# Reshaping an antibody against a Streptomyces STAS domain

The surface this antibody covers is built mostly from helices, with loops and a little strand along one side. It offers exposed leucines and a phenylalanine, interspersed with arginines and glutamates. The target is a STAS domain-containing protein from Streptomyces, and the binder is an Fv, a pair of heavy-chain and light-chain variable domains.

Target: MGVQVEHHVEVRPDEDGVRVIVCVGEFDQDTLEPLRTSGARAASDPDVRRIVLDVSQVAFADSSMLNEMLFLLRTGRLVLAGPLPPQLSRLLDLTQARDLFPIADSVEAASSL

Starting design: VH: QVQLVQSGAEVKKPGSSVKVSCKASGGRISHGPVSWVRQAPGQGLEWMGWINPGFDKTNYAQKFQGRVIITADESSNTAYMELNSLKSEDTAVYYCAKPDPTAEFDGDEPTYHEGEIWGQGTMVTVSS VL: DIVLTQTPLSLPVSLGDQASISCRSSQSLGPFSPLYEFHWYLQKPGQSPKLLIYKVSNRASGVPDRFSGSGSGTDFTLKISRVEAEDLGVYFCSQVVVISSQTFGAGTKLELK

Folding the sequences together gives this model.
Amino acid sequence: MGVQVEHHVEVRPDEDGVRVIVCVGEFDQDTLEPLRTSGARAASDPDVRRIVLDVSQVAFADSSMLNEMLFLLRTGRLVLAGPLPPQLSRLLDLTQARDLFPIADSVEAASSL
Amino acid sequence: QVQLVQSGAEVKKPGSSVKVSCKASGGRISHGPVSWVRQAPGQGLEWMGWINPGFDKTNYAQKFQGRVIITADESSNTAYMELNSLKSEDTAVYYCAKPDPTAEFDGDEPTYHEGEIWGQGTMVTVSS
Amino acid sequence: DIVLTQTPLSLPVSLGDQASISCRSSQSLGPFSPLYEFHWYLQKPGQSPKLLIYKVSNRASGVPDRFSGSGSGTDFTLKISRVEAEDLGVYFCSQVVVISSQTFGAGTKLELK
């Protein structure tokens, strides 16, 4: 029996108004709910000045995941922390969305960007 | 919640400039973008541009390139739109707007709603 | 550049009528167009515009369920199942290019016969 933990999405304690949301594993319509909830909470929190979405451990993303990333982008506070996994990188290229996202090579770099 | 209060009406001569202010309360002007939209009397809405103060980034509609300057001042919690070289066709109500997302709780689970908050508008009249 | 064409420009109704407003985009959004979002706004007399429907079919907070949006590609529709007095005003369609720009239609005035 493999372990599939509810820590699929991890939200770190805020530091200096930066909310870090860590994504691990596969993200599609069936697995997206924890990210949707964490994203909504961050987006509606007036004390959050920067949302860092750590996508470096995303194994798979589909159009529903991309829509959530675009929702966060529209807040004007989103930075992706990479490096971008190959499959996510291809999805952003296919949809012509790559250049819309601020992207940093690490959570530390994304937090200070 | 976030509210946006704009400066009062102005009457200007052609060739002059106007600077409209948009002060935020209940939130920070720098948390997310500020958009500017105008509406000439009896006409529709026209997007002018926006600023994202968190990334020091602006984007202007092509029509206003070179005439509009959008800025934000964190210390006064205020955004500004300056329009230069005014013409009579610039007579309009000028609005600022920001995203205003909300969460509704059903128990411990939030339901997210997209939203926008708009300022009350500033009438700028350009006449000779 | 995207042009949004609304029809009709004026829509006289009696209270209780169904109402339907169309908006056509000069540029197809395509089946995979997460970079383009489509919204409806209501501006009541003497007021600022307010977001009514976002992302084609989602009602903004506080918007009654008698409002519905639909559409894809170039053609979008706003419907009101039963017009009430508070629904009178000017309806604008809008297309947003994510984190880039916004375009508005010319507006449709919903008014009493």

All structures and changes in binding described here are computed, not measured. Numbering runs sequentially along each chain rather than following an antibody scheme. Binder residues are labeled heavy-chain or light-chain, and numbered residues without such a label belong to the target. Each mutant is built on the running best and compared with it.

## Heavy-chain P99D

With P99D applied, binding is predicted to be enhanced. The proline, at the base of CDR-H3, only grazes the target's Arg74, whereas aspartate forms a salt bridge with it. Pairing that positive charge is the likely source of the gain, and this mutant becomes the running best.

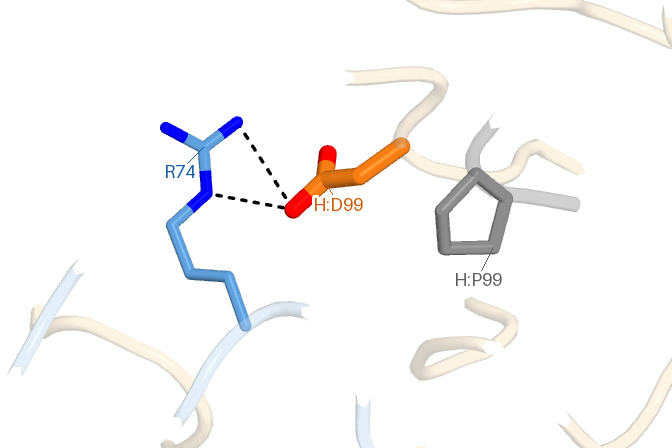
Heavy-chain P99D beside Arg74, with the old side chain in gray, the new one in orange and the target residue in blue. Dashes in these pictures mark polar contacts in a single prediction; only those that persist from model to model count as bonds in the text.

## Heavy-chain Y112L

The prediction places Y112L level with the running best, so it is not kept. This CDR-H3 tyrosine lies against Arg36, Ala40 and Phe71 and hydrogen-bonds to Glu68 and the Arg36 backbone. Leucine retains only the Ala40 and Phe71 contacts, suggesting that the hydrogen bonds are dispensable.

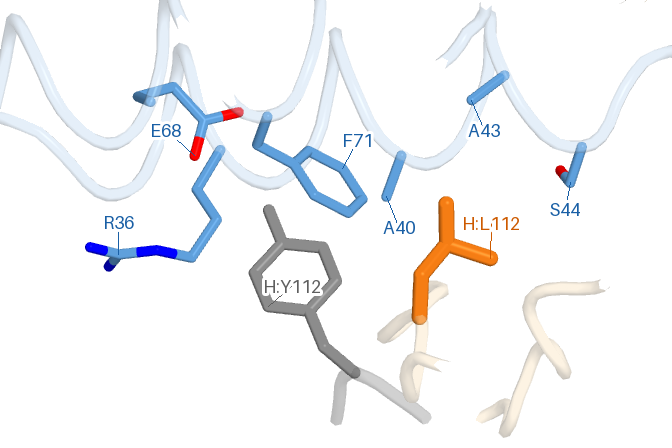
Heavy-chain Y112L with Arg36, Ala40, Glu68 and Phe71.

## Heavy-chain N52K + Y112V and light-chain L35F + K55R

These substitutions make predicted binding much weaker and are dropped. The new CDR-L2 arginine sits close to Arg74, and the salt bridge from heavy-chain Asp99 disappears, so charge repulsion is a plausible contributor. Meanwhile, lysine loses a faint Gly76 contact, valine reaches only Phe71, and phenylalanine trades Gln96 for Leu66. Their separate effects cannot be untangled.

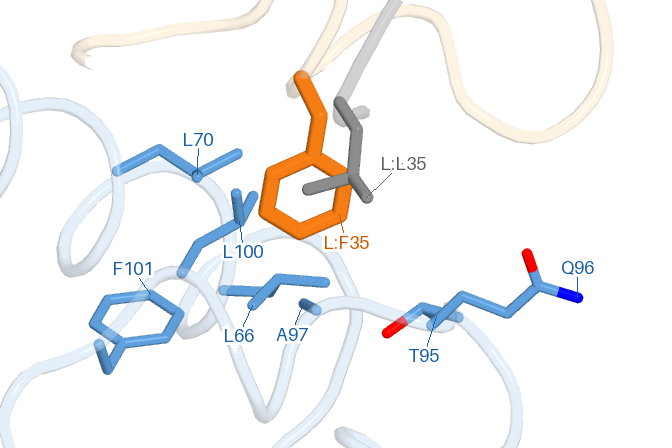
Light-chain L35F among Leu66, Leu70, Gln96, Ala97 and Leu100.

## Heavy-chain Y112L and light-chain F32D

With this pair introduced, computed affinity holds steady, and the running best stands. The leucine now meets only Phe71, while the CDR-L1 aspartate gives up a glancing contact with Thr95. Neither aromatic ring appears essential.

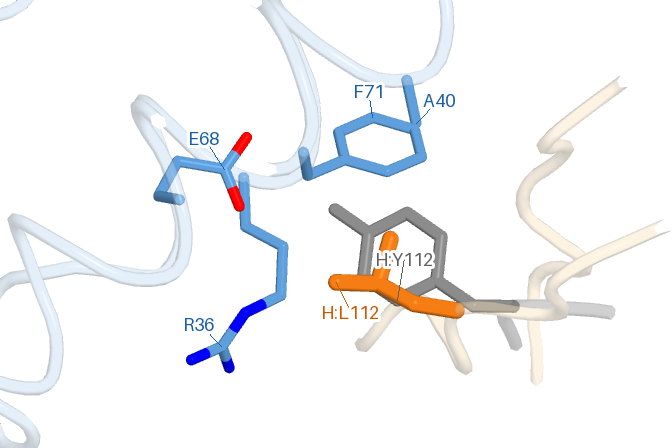
Heavy-chain Y112L near Arg36, Ala40, Glu68 and Phe71.

## Heavy-chain N52G + P101V + Y112I and light-chain I99V

For this combination, the predicted consequence is much worse binding, and it is set aside. Glycine loses the slight Gly76 contact, and its CDR-H2 neighbors loosen: heavy-chain Gly54 loses its hydrogen bond to Arg50, and heavy-chain Phe55 leaves Val79 and Pro102. A more flexible loop could be partly responsible.

Heavy-chain Val101 meets Phe71 as proline does, heavy-chain Ile112 keeps only Phe71, and light-chain Val99 holds Leu73 but loses Leu100.

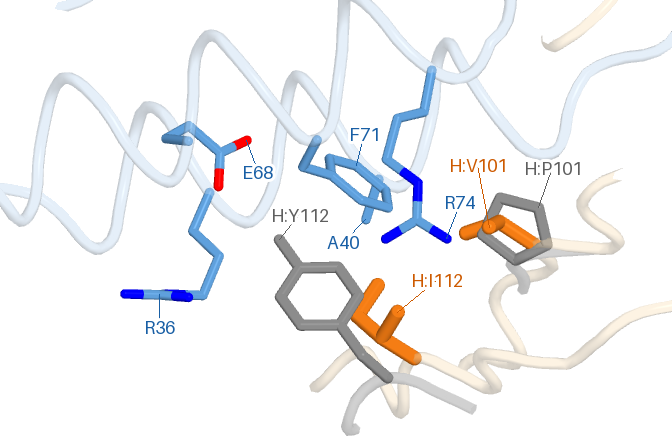
Heavy-chain Y112I + P101V with Arg36, Ala40, Glu68, Phe71 and Arg74.

## Heavy-chain G54E + F55R + E109H and light-chain P34F

The modeled complex suggests that this set loosens binding, so it is not adopted. Several contacts are new: glutamate pairs with Arg50, histidine hydrogen-bonds to Glu33, and the light-chain phenylalanine adds Ser63, Asn67 and Thr95. However, heavy-chain Phe55 normally rests against Arg50, Arg77, Val79 and Pro102, and its arginine replacement keeps only Pro102. Losing that ring may outweigh the additions.

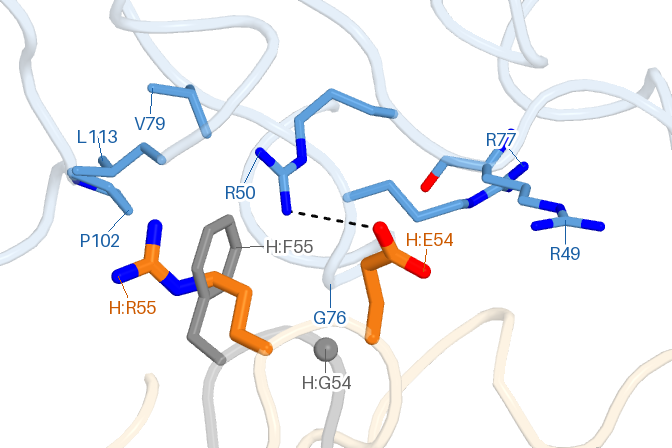
Heavy-chain F55R + G54E near Arg50, Arg77, Val79 and Pro102.

## Light-chain F32S

With F32S applied, binding is expected to be maintained, and the running best is unchanged. Phenylalanine and serine both just brush Thr95, so the ring probably has little to lose.

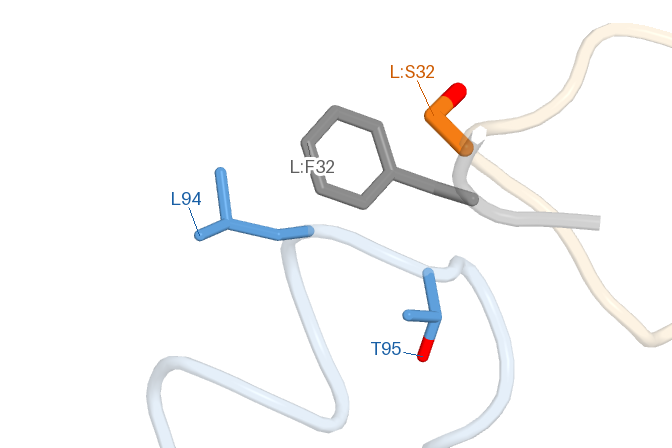
Light-chain F32S beside Leu94 and Thr95.

## Heavy-chain D106E and light-chain P34L

The calculation puts this pair on a par with the running best, and neither substitution is taken up here. Neither acid at heavy-chain position 106 makes lasting contact with the target. In CDR-L1, leucine keeps Leu66 and exchanges Leu70 for Ser63, apparently an even trade.

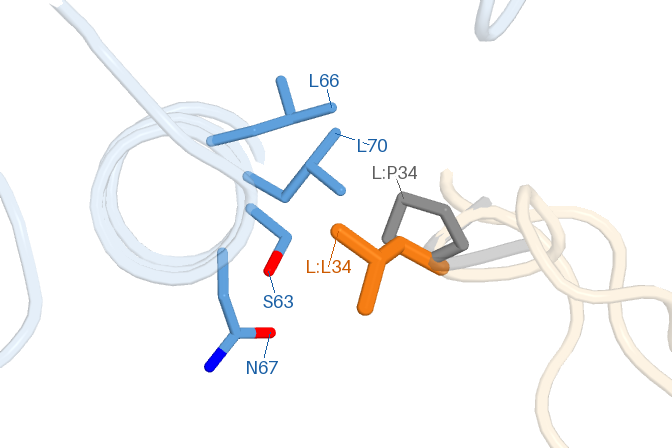
Light-chain P34L with Ser63, Leu66, Asn67 and Leu70.

## Light-chain Y36R + I99R

Y36R + I99R makes no appreciable difference to predicted binding and is not retained. The first arginine loses the tyrosine's marginal contact with Gln96. The second lies against Leu73 and Leu100 as isoleucine does, presumably using the hydrocarbon stretch of its side chain. Elsewhere, some contacts form while others break.

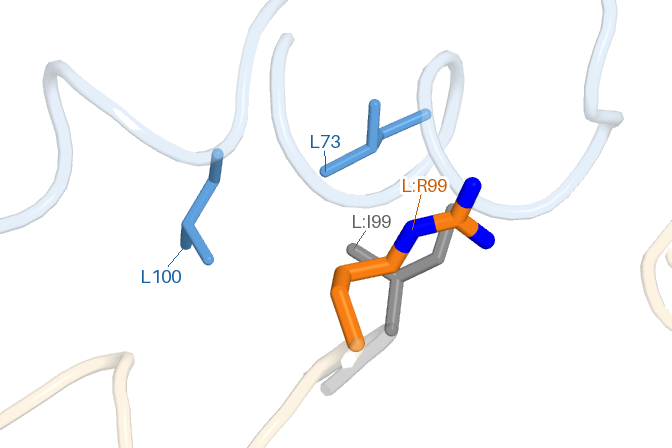
Light-chain I99R beside Leu73 and Leu100.

## Heavy-chain F105L + P110N and light-chain L35F + S100P

With these substitutions introduced, modeled affinity falls sharply, and the mutant is discarded. In CDR-H3, leucine loses the phenylalanine's hold on Ala40 and Arg41, and asparagine loses the proline's contact with Ala40. Light-chain Phe35 keeps Leu70 and Leu100 but lets go of Gln96 and Ala97, while light-chain Pro100 loses a slight contact with Leu100. Thinner packing across both chains probably accounts for the drop.

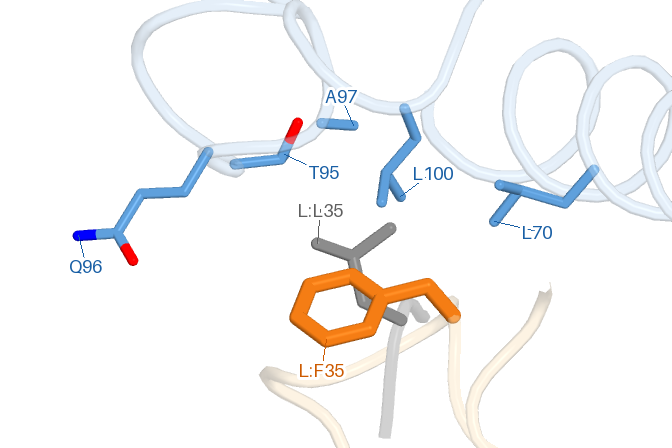
Light-chain L35F with Leu70, Thr95, Gln96, Ala97 and Leu100.

## Heavy-chain F55E

In the case of F55E, predicted binding worsens, so phenylalanine stays. Glutamate keeps Pro102 but loses Arg50, Arg77 and Val79, and it forms no salt bridge despite the nearby arginines. This isolated change suggests that the site prefers a broad nonpolar face to a charge, which also fits the earlier F55R mutant.

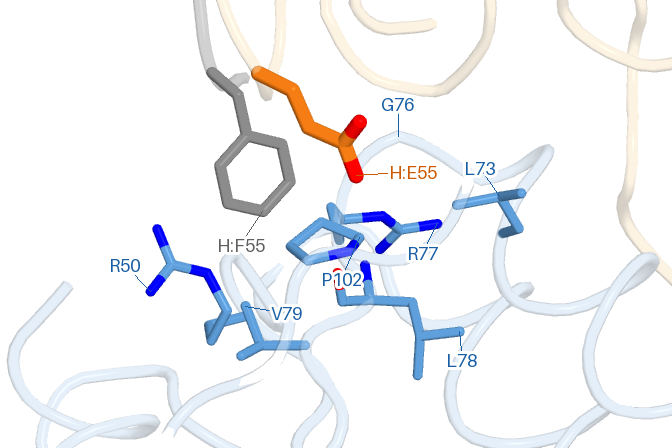
Heavy-chain F55E among Arg50, Arg77, Val79 and Pro102.

## Heavy-chain H31W + G54D + F105K and light-chain V98E

The model suggests that this group loosens binding greatly, and it goes no further. Tryptophan meets Pro46 and Arg77 as the CDR-H1 histidine does, while aspartate forms a salt bridge with Arg50 and glutamate forms one with Arg74. Lysine, however, abandons Ala40 and Arg41, and heavy-chain Phe55 slips off Arg77. The new charge pairs seemingly cannot offset such losses, though no single culprit is isolated.

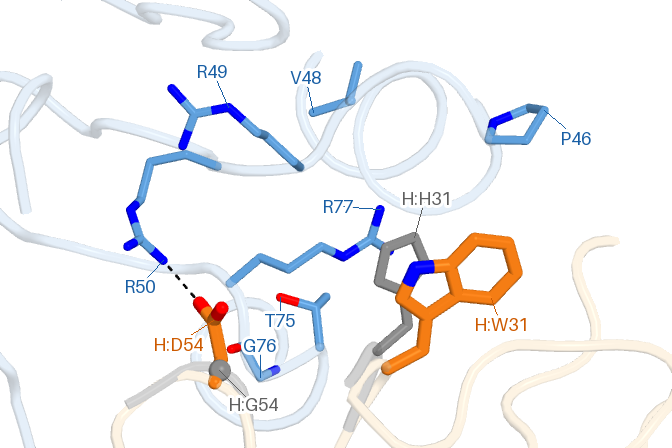
Heavy-chain H31W + G54D near Pro46, Arg49, Arg50 and Arg77.

## Light-chain F32N

With F32N in place, predicted binding is preserved, and the running best stands. Asparagine skims Thr95 much as phenylalanine does. Together with the aspartate and serine results, this points to a tolerant position.

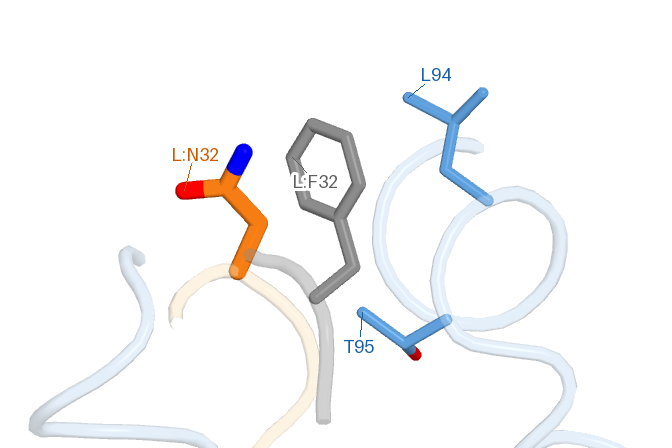
Light-chain F32N beside Leu94 and Thr95.

## Light-chain V56T

The prediction ranks V56T alongside the running best, and it is not kept. Neither of these similarly shaped residues engages the target consistently from CDR-L2, which fits the neutral result.

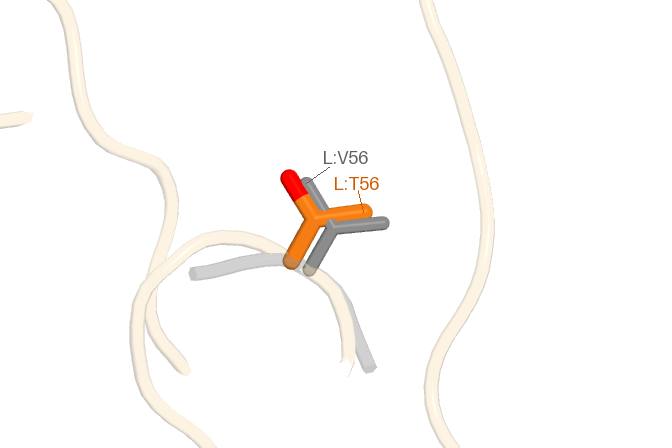
Light-chain V56T, with no target residue near enough to draw.

## Light-chain S100N

S100N leaves computed binding about the same and is not carried forward. The CDR-L3 asparagine makes fuller contact with Leu100 than serine does, but a polar amide may gain little from a leucine surface.

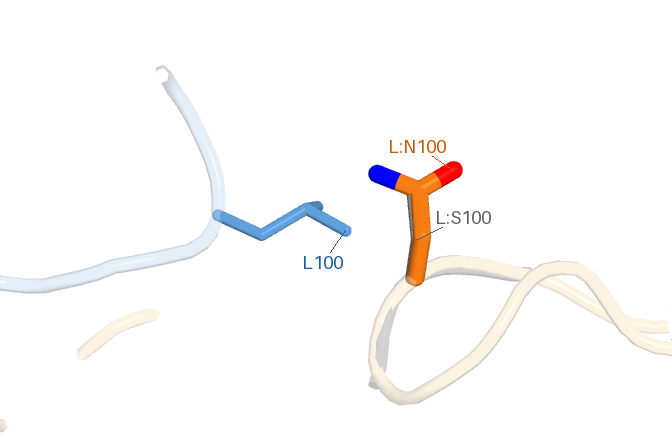
Light-chain S100N beside the target's Leu100.

## Heavy-chain G54S + P110V

With G54S + P110V introduced, predicted affinity rises, giving a new running best. Where proline meets only Ala40, valine also lies against Arg36 and Thr37 and makes backbone hydrogen bonds to Glu33 and Arg36. Replacing proline frees a backbone NH and may let CDR-H3 settle against the helix.

Serine exchanges glycine's backbone hydrogen bond to Arg50 for light contacts with Arg49, Arg50, Gly76 and Arg77, and nearby heavy-chain Asn52 gains a hydrogen bond to the Gly76 backbone. Either substitution, or both, could supply the benefit.

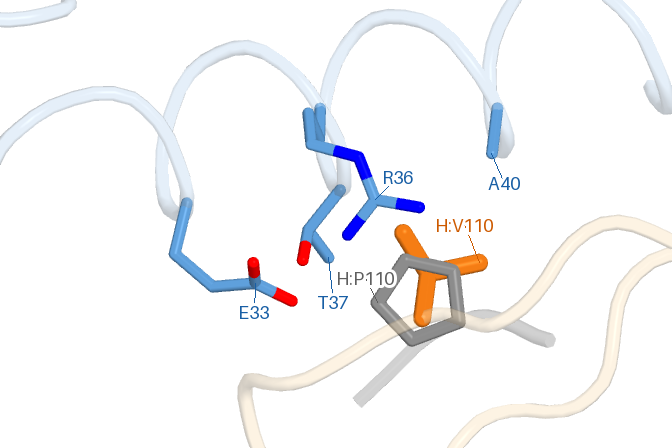
Heavy-chain P110V with Glu33, Arg36, Thr37 and Ala40.

## Light-chain P34L + E37Y + I99M + S100K

For this set, the computed result is improved binding, and it becomes the running best. Tyrosine replaces glutamate's salt bridge to Arg74 with close packing, and methionine keeps Leu73 while shifting from Leu100 to Arg74. Leucine holds Leu66 but not Leu70, and lysine makes no lasting contact.

With heavy-chain Asp99 already pairing with Arg74, enclosing the arginine may be worth more than another acid. That remains an inference, since the substitutions arrive together.

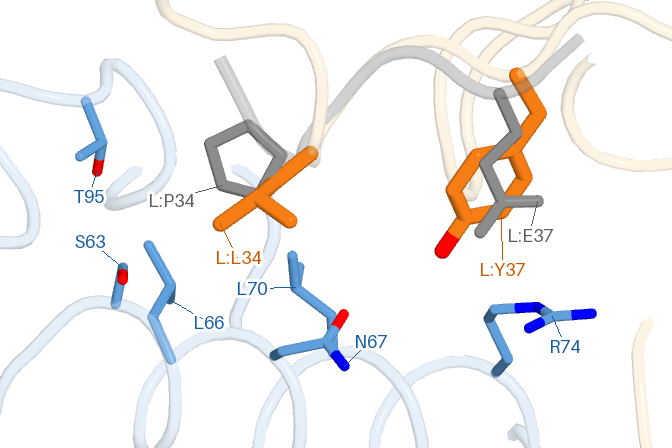
Light-chain P34L + E37Y with Ser63, Leu66, Leu70 and Arg74.

## The resulting design

The overall best carries heavy-chain G54S + P99D + P110V and light-chain P34L + E37Y + I99M + S100K. It is predicted to bind far better than the starting design, and its interface is modeled with confidence.

Final design: VH: QVQLVQSGAEVKKPGSSVKVSCKASGGRISHGPVSWVRQAPGQGLEWMGWINPSFDKTNYAQKFQGRVIITADESSNTAYMELNSLKSEDTAVYYCAKDDPTAEFDGDEVTYHEGEIWGQGTMVTVSS VL: DIVLTQTPLSLPVSLGDQASISCRSSQSLGPFSLLYYFHWYLQKPGQSPKLLIYKVSNRASGVPDRFSGSGSGTDFTLKISRVEAEDLGVYFCSQVVVMKSQTFGAGTKLELK

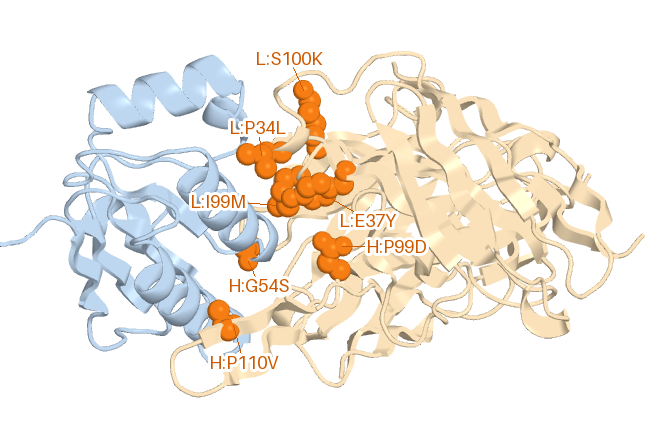
The whole final complex, with the target in pale blue, the binder in pale orange and the side chains that differ from the start as orange spheres.

## What this target wants

The predictions favor giving Arg74 both a countercharge and close neighbors. Heavy-chain Asp99, the only individually isolated gain, pairs with it, as does heavy-chain Glu114. Light-chain Tyr37, Val98 and Met99 surround it.

They also favor nonpolar contact across the rest of the site. That means an aromatic ring at heavy-chain position 55 and, on evidence from combined mutants, heavy-chain Phe105 and Val110 near Ala40 and light-chain Leu35 against Leu70 and Leu100. Heavy-chain position 112 accepts tyrosine or leucine against Phe71, while light-chain position 32 tolerates several polar residues.

The models argue against a charge at heavy-chain position 55 and, less directly, against placing an arginine near Arg74 or stripping contacts from the Ala40 helix. Mutants that add salt bridges while shedding aromatic packing are predicted to fare worse, so a new charge pair looks most promising where it displaces little.